# A nanobody against a YhcH/YjgK/YiaL family protein

The target was a member of the bacterial YhcH/YjgK/YiaL protein family.

Target sequence: MIFTNLKDELQNKSLSKKIYECIKFTGENDLKKYEPGKYEVPGTEIKMNIDNYNTKSEDKGMWESHLKYLDVQIMLEGQEYIAVNNIHNLEEEERHVENDFLKHKGPELFRVLLKAGDVLVFYPEDVHMPGLQVEKSENVKKVVFKIDVNLL

Starting nanobody sequence: AVQLQASGGGFVQPGGSLRLSCAASGFTFPSATMNWFRQAPGKEREFVSEIEDDGADTYYADSVKGRFTISRDNSKNTVYLQMNSLRAEDTATYYCAKKEEEFGIPTGNYYWGQGTQVTVSS

A model of the two together, with the target as the first chain:
Amino acid sequence: MIFTNLKDELQNKSLSKKIYECIKFTGENDLKKYEPGKYEVPGTEIKMNIDNYNTKSEDKGMWESHLKYLDVQIMLEGQEYIAVNNIHNLEEEERHVENDFLKHKGPELFRVLLKAGDVLVFYPEDVHMPGLQVEKSENVKKVVFKIDVNLL
Amino acid sequence: AVQLQASGGGFVQPGGSLRLSCAASGFTFPSATMNWFRQAPGKEREFVSEIEDDGADTYYADSVKGRFTISRDNSKNTVYLQMNSLRAEDTATYYCAKKEEEFGIPTGNYYWGQGTQVTVSS
């Protein structure tokens, strides 16, 4: 996984071209004004979701990973914890290849506080439990870019 | 097709109350997470409240917490928003929404109903 920020010029320049395009697009467009939904980044094969949801307690969290697409998650408004572990440390519970979704169970290794402007990149091996409340449930707006791993 | 029909809006004085209703069809309502959003003139649509399929887990925007109550009646496929202690800033079009999910996972998309106008006179 990669943890960076929209303002981290040196680290962001070292990223793969497709990942950097997501960061650049977020900096050039006011994504907070987008309605929640599914979009495509113009002139690319990159998909993006604008998510608007409430953070929740840990007992409602779900471990997920993806096979085909990597995530570039960028917080636009609000904050959440995202719990993380490597796929090799968790037990696969469900596999939905057609939906690019795996469900897992097992312990947390660590968590990341994702605040507005923070960027997290999840590869297929990065199992994540997003949407966890920090102190209390709060509304967040987040963009999730989807990049086909074969296009990196 | 998912259909959501919000009703119960109107004019009300500050400090007054309204109850909004949202009749739902075209999906398995008891298993769905349902939302209210609102949009004031010249502003983005904003989150108001959410109720999970069991009805016990509810969420509110800070601006409405303690004044608004979301509820559902699964026998009537209906979501309600009880709005108390209304203020001028609550003036907006209110939208009922169904969260889109695949395998119990939110997709980030919503199905939107037609809005109902709430006007709190100043």

The site on the target included strand residues G37, K38 and I50 to N54, loop residues P36, K56 and M62, helical K60, and a patch formed by H96, N99 and F101. All structures and binding effects described here came from computation, not measurement.

Each variant was made from the best design so far, called the reference, and compared with it. Numbering runs sequentially along each chain and follows no antibody scheme.

## N109E

The N109E substitution in CDR3 was predicted to reduce affinity. The asparagine had only grazed target G37, and with glutamate the nanobody could not be placed reliably. So slight a contact did not explain the loss, and N109 stayed.

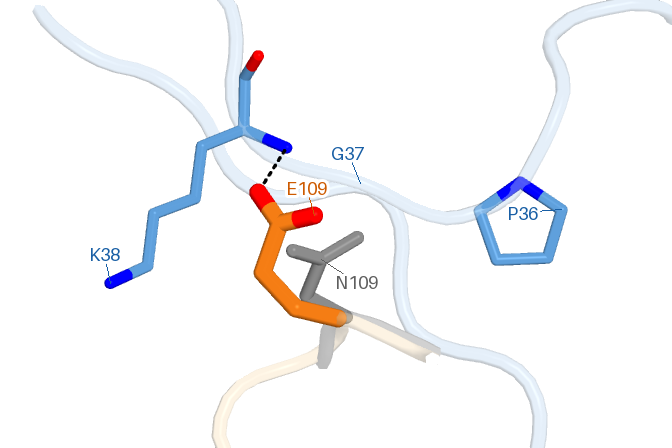
N109E beside target P36, G37 and K38, with the old side chain gray, the new one orange and target residues blue. The close-ups each come from a single predicted structure, whose polar contacts are dashed; the text follows the consensus of the predictions, so the two can differ.

## Y110F

Y110F, also in CDR3, seemed to help predicted binding. Both rings rested against target P36, but phenylalanine lacked the tyrosine's hydrogen bond to the backbone of target N52. Elsewhere, binder E50 gained a salt bridge to target K56, while binder G108 lost its backbone bond to target G37. Removing the hydroxyl may have let the interface settle more favorably. This variant became the reference.

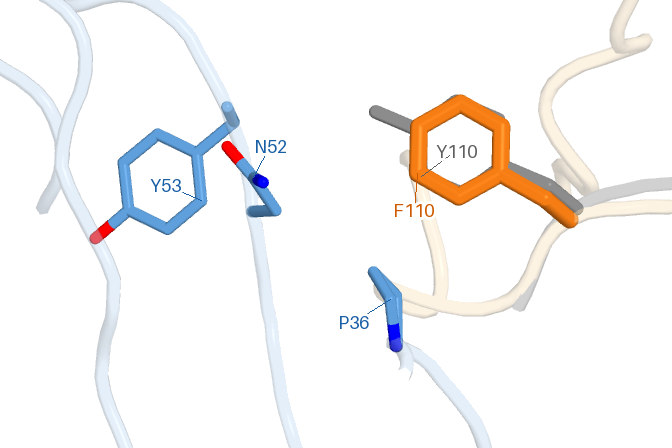
Y110F with target P36, N52 and Y53.

## P30S

P30S probably made no real difference to computed affinity. Neither proline nor serine kept a lasting contact with the target, which suggested that this CDR1 position contributed little to recognition. The reference retained proline.

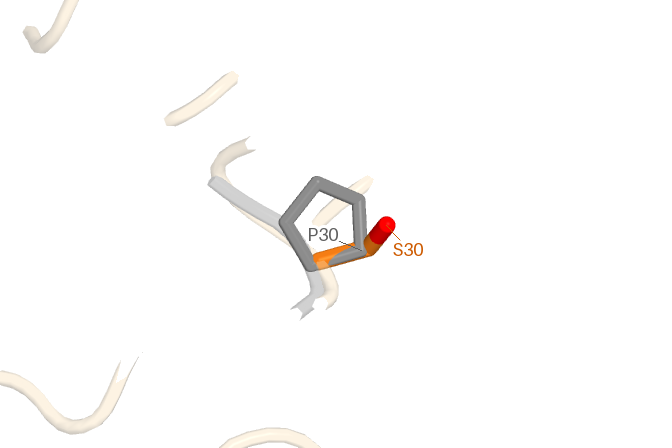
P30S, with no target residue near enough to be drawn.

## Y59D

The Y59D variant fell far below the reference in predicted binding. The CDR2 tyrosine had lain against target N54, K56 and S137, whereas aspartate gave no dependable model of the complex. An acid near a lysine can be attractive, but this short side chain probably could not replace the ring's broad packing surface. Y59 was kept.

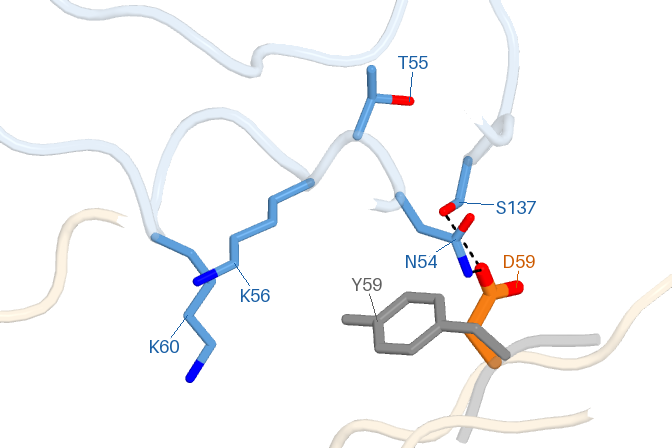
Y59D with target N54, T55, K56, K60 and S137.

## K99Q

The K99Q substitution in CDR3 greatly enhanced predicted affinity. The lysine had held its positive charge close to target K56, while the neutral glutamine merely brushed target Y53. Binder G108 gained a backbone-to-backbone hydrogen bond with target N52, and binder N109 gained bonds to target D51 and the backbone of target G37, although binder I105 lost its packing on target F101.

Relief of charge repulsion, together with a better-seated loop, was the likely cause. The edit was carried forward with Y110F in the new reference.

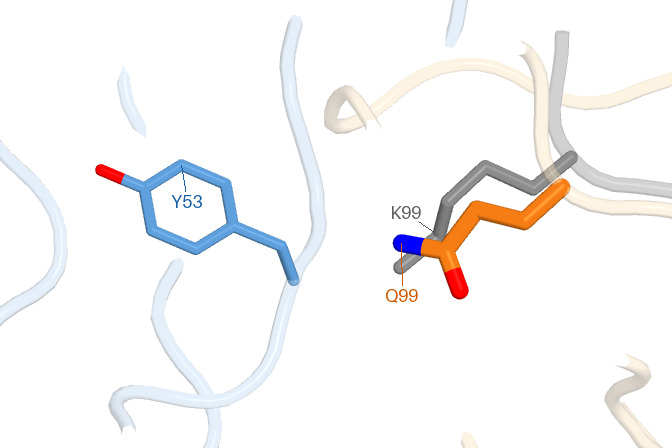
K99Q beside target Y53.

## G108L

G108L appeared to hurt modelled binding severely. The CDR3 glycine had paired its backbone with that of target N52, and with leucine no reliable binding arrangement emerged. Glycine permits close approach and unusual backbone angles, either of which this pairing may have required. The edit was dropped.

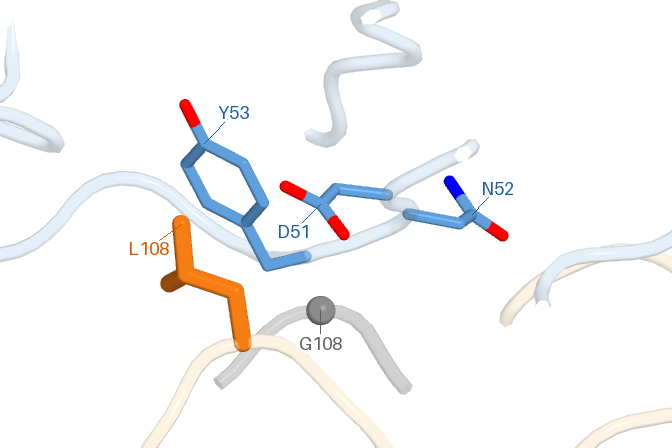
G108L with target D51, N52 and Y53.

## G108Y

G108Y probably brought a large loss in computed affinity. Tyrosine lay against target D51 and Y53, but the backbone bond to target N52 disappeared. Binder N109 also lost its hydrogen bonds to target G37 and D51, and binder F110 left target N52. The new packing apparently could not repay this disruption, and glycine remained.

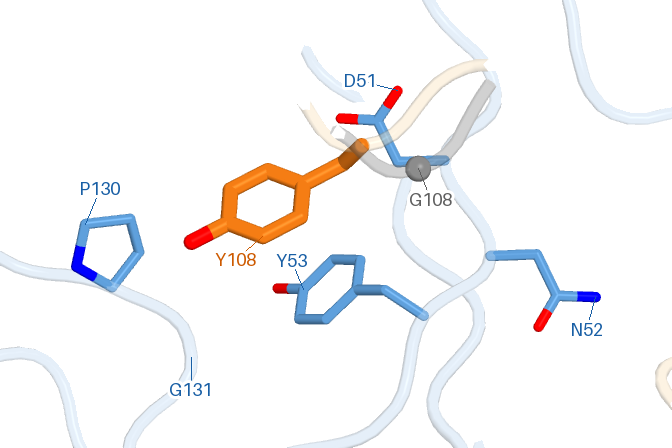
G108Y with target D51, N52, Y53, P130 and G131.

## F103T

The F103T variant was predicted to underperform the reference by a wide margin. This CDR3 phenylalanine had nestled against target H96, N99 and F101, its backbone hydrogen-bonded to target K103. The threonine variant could not be positioned with confidence. A small polar side chain was presumably unable to cover the patch, and binder F103 stayed.

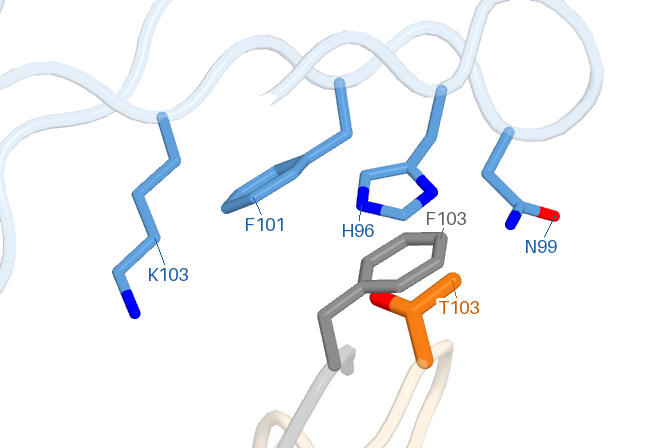
F103T with target H96, N99, F101 and K103.

## N109T

The N109T substitution was roughly neutral with respect to predicted affinity. In the reference, asparagine packed against target G37 and hydrogen-bonded to target D51 and the backbones of target G37 and I50. Threonine kept only the packing. Those bonds may have offered little net benefit, since polar groups give up bonds to water to form them. The reference was unchanged.

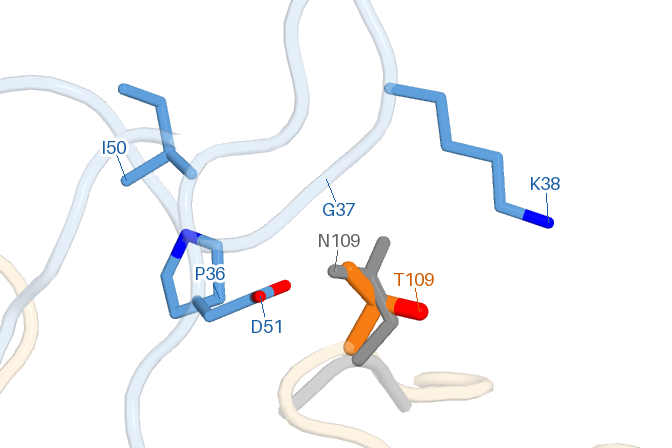
N109T with target P36, G37, K38, I50 and D51.

## N109Y

N109Y seemed to do great harm to predicted binding. Tyrosine traded the asparagine's hydrogen bonds for one to target N49 and spread across target G37, K38 and N49. The salt bridge with target K38 passed from binder E100 to E102, and binder I105 regained target F101. The rigid ring may have forced an unfavorable loop arrangement, though the contacts alone did not explain so large a loss. It was not kept.

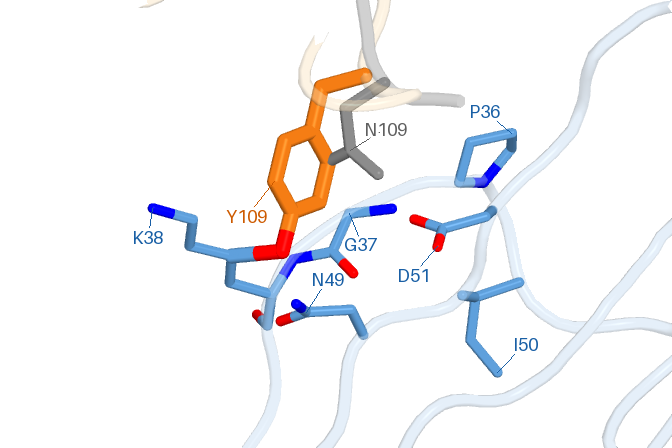
N109Y with target P36, G37, K38, N49, I50 and D51.

## F110M

The likely result of F110M was a loss in modelled affinity. Methionine still met target P36 but no longer target N52. Binder G108 lost its backbone bond to N52, and binder N109 parted from target G37. In exchange, binder Q99 bonded to the N52 backbone and binder I105 reached target E64 and F101. A flexible chain perhaps braced the loop less well than a flat ring, and F110 was retained.

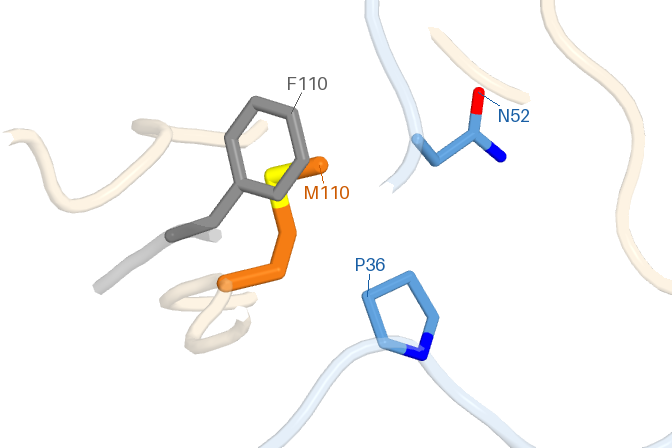
F110M with target P36 and N52.

## F110L

In predicted binding, F110L stood far behind the reference and was set aside. Leucine likewise kept target P36 and lost target N52. Binder N109 lost its bond to target D51, while binder D62 gained a salt bridge to target K136. Together with the methionine variant, this suggested that aromatic shape mattered beyond hydrophobicity alone.

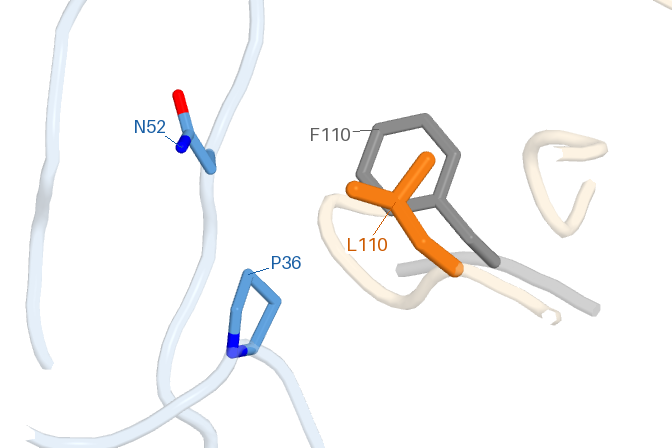
F110L with target P36 and N52.

## N109M

The N109M substitution left predicted affinity about the same. Methionine lay along target G37, K38 and N49 without the asparagine's hydrogen bonds, and binder E100 lost its salt bridge to K38. Added packing may have balanced these losses, with a flexible chain fitting where the tyrosine ring had been costly. The reference kept asparagine.

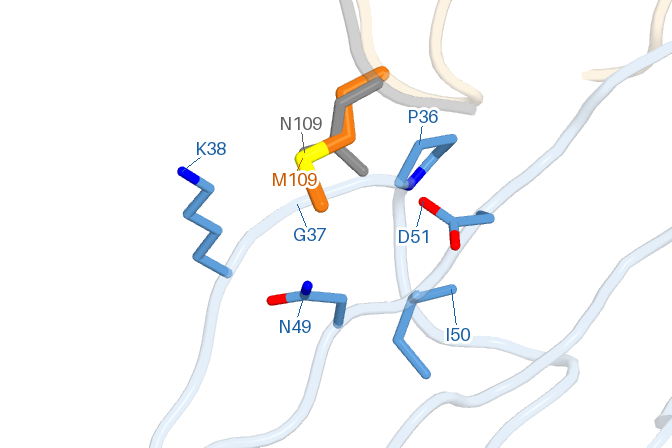
N109M with target P36, G37, K38, N49, I50 and D51.

## T107H

T107H, in CDR3, appeared to weaken computed binding sharply. Threonine had lightly touched target Y53, and histidine only skimmed target K38 and D51. The larger changes lay nearby: binder G108 exchanged its backbone pairing with target N52 for a bond to D51, and binder N109 lost its bonds to target G37 and D51. Binder I105 gained packing on target E64 and F101. The bulkier residue probably displaced the loop, and it was not adopted.

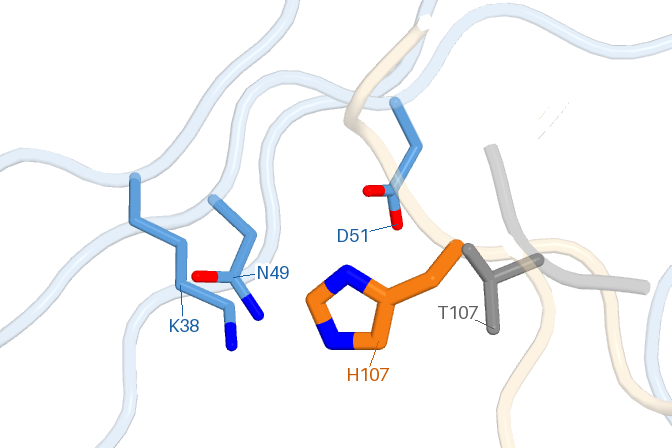
T107H with target K38, N49 and D51.

## G108R

G108R most likely caused a steep drop in predicted affinity. Arginine packed against target D51 and formed a salt bridge with target E64, but the backbone bond to target N52 was lost. So were the bridge from binder E100 to target K38 and the bonds from binder N109 to target G37 and D51. As with leucine and tyrosine, bulk seemed poorly tolerated, and glycine stayed.

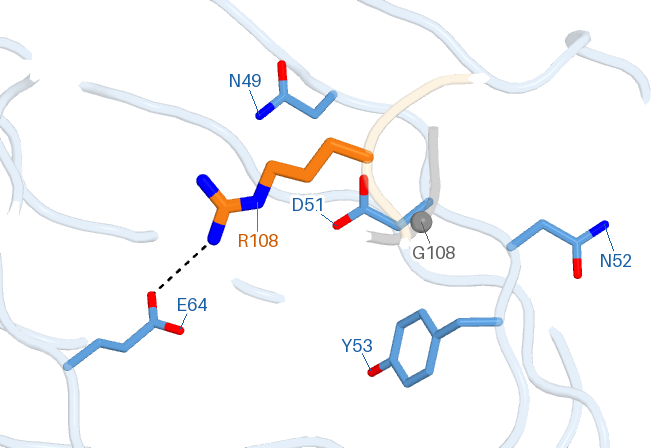
G108R with target N49, D51, N52, Y53 and E64.

## Q99L

The Q99L variant trailed the reference badly in modelled binding. Glutamine had just reached target Y53, whereas leucine made no persistent contact. Binder G108 switched its backbone pairing from target N52 to G37, binder N109 lost its hold on G37, and binder I105 gained target E64 and F101. Since leucine was also uncharged, glutamine's polarity or shape probably helped to position the loop. Q99 was retained.

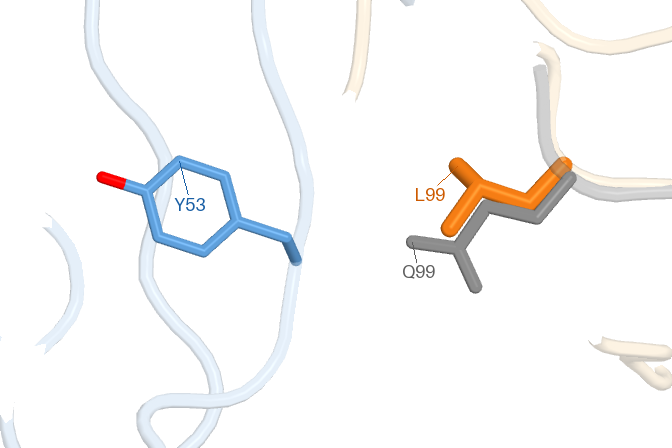
Q99L beside target Y53.

## The resulting design

The best design carried Y110F/K99Q and was predicted to bind far better than the starting nanobody, with a confidently modelled interface.

Final sequence: AVQLQASGGGFVQPGGSLRLSCAASGFTFPSATMNWFRQAPGKEREFVSEIEDDGADTYYADSVKGRFTISRDNSKNTVYLQMNSLRAEDTATYYCAKQEEEFGIPTGNFYWGQGTQVTVSS

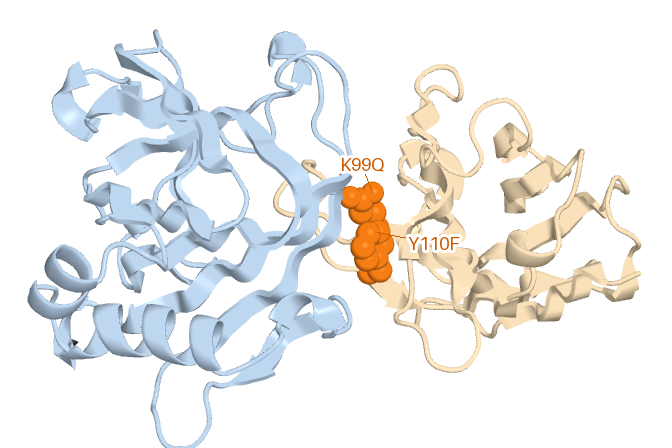
The final complex, with the target pale blue, the binder pale orange and the side chains changed by Y110F/K99Q as orange spheres.

## What this target wants from a binder

The predictions favored aromatic side chains at three binder positions: Y59 against target N54, K56 and S137; F103 against target H96, N99 and F101; and F110 against target P36 and N52. At 110, phenylalanine was preferred to tyrosine, methionine and leucine.

They also favored glycine at binder 108, its backbone paired with target N52, and neutral, polar glutamine at binder 99. Acidic binder residues met the target's lysines, with E50 and E52 at K56, E52 and D57 at K60, and E100 at K38, although no edit tested these acids directly. Binder 30 tolerated serine, and binder 109 accepted threonine or methionine.

The models argued against replacing the three rings with nonaromatic side chains, and against lysine or leucine at binder 99, histidine at 107, bulk at 108, and glutamate or tyrosine at 109. Above all, they favored keeping CDR3 seated along the target strand, since added contacts repeatedly failed to compensate when that backbone pairing was lost.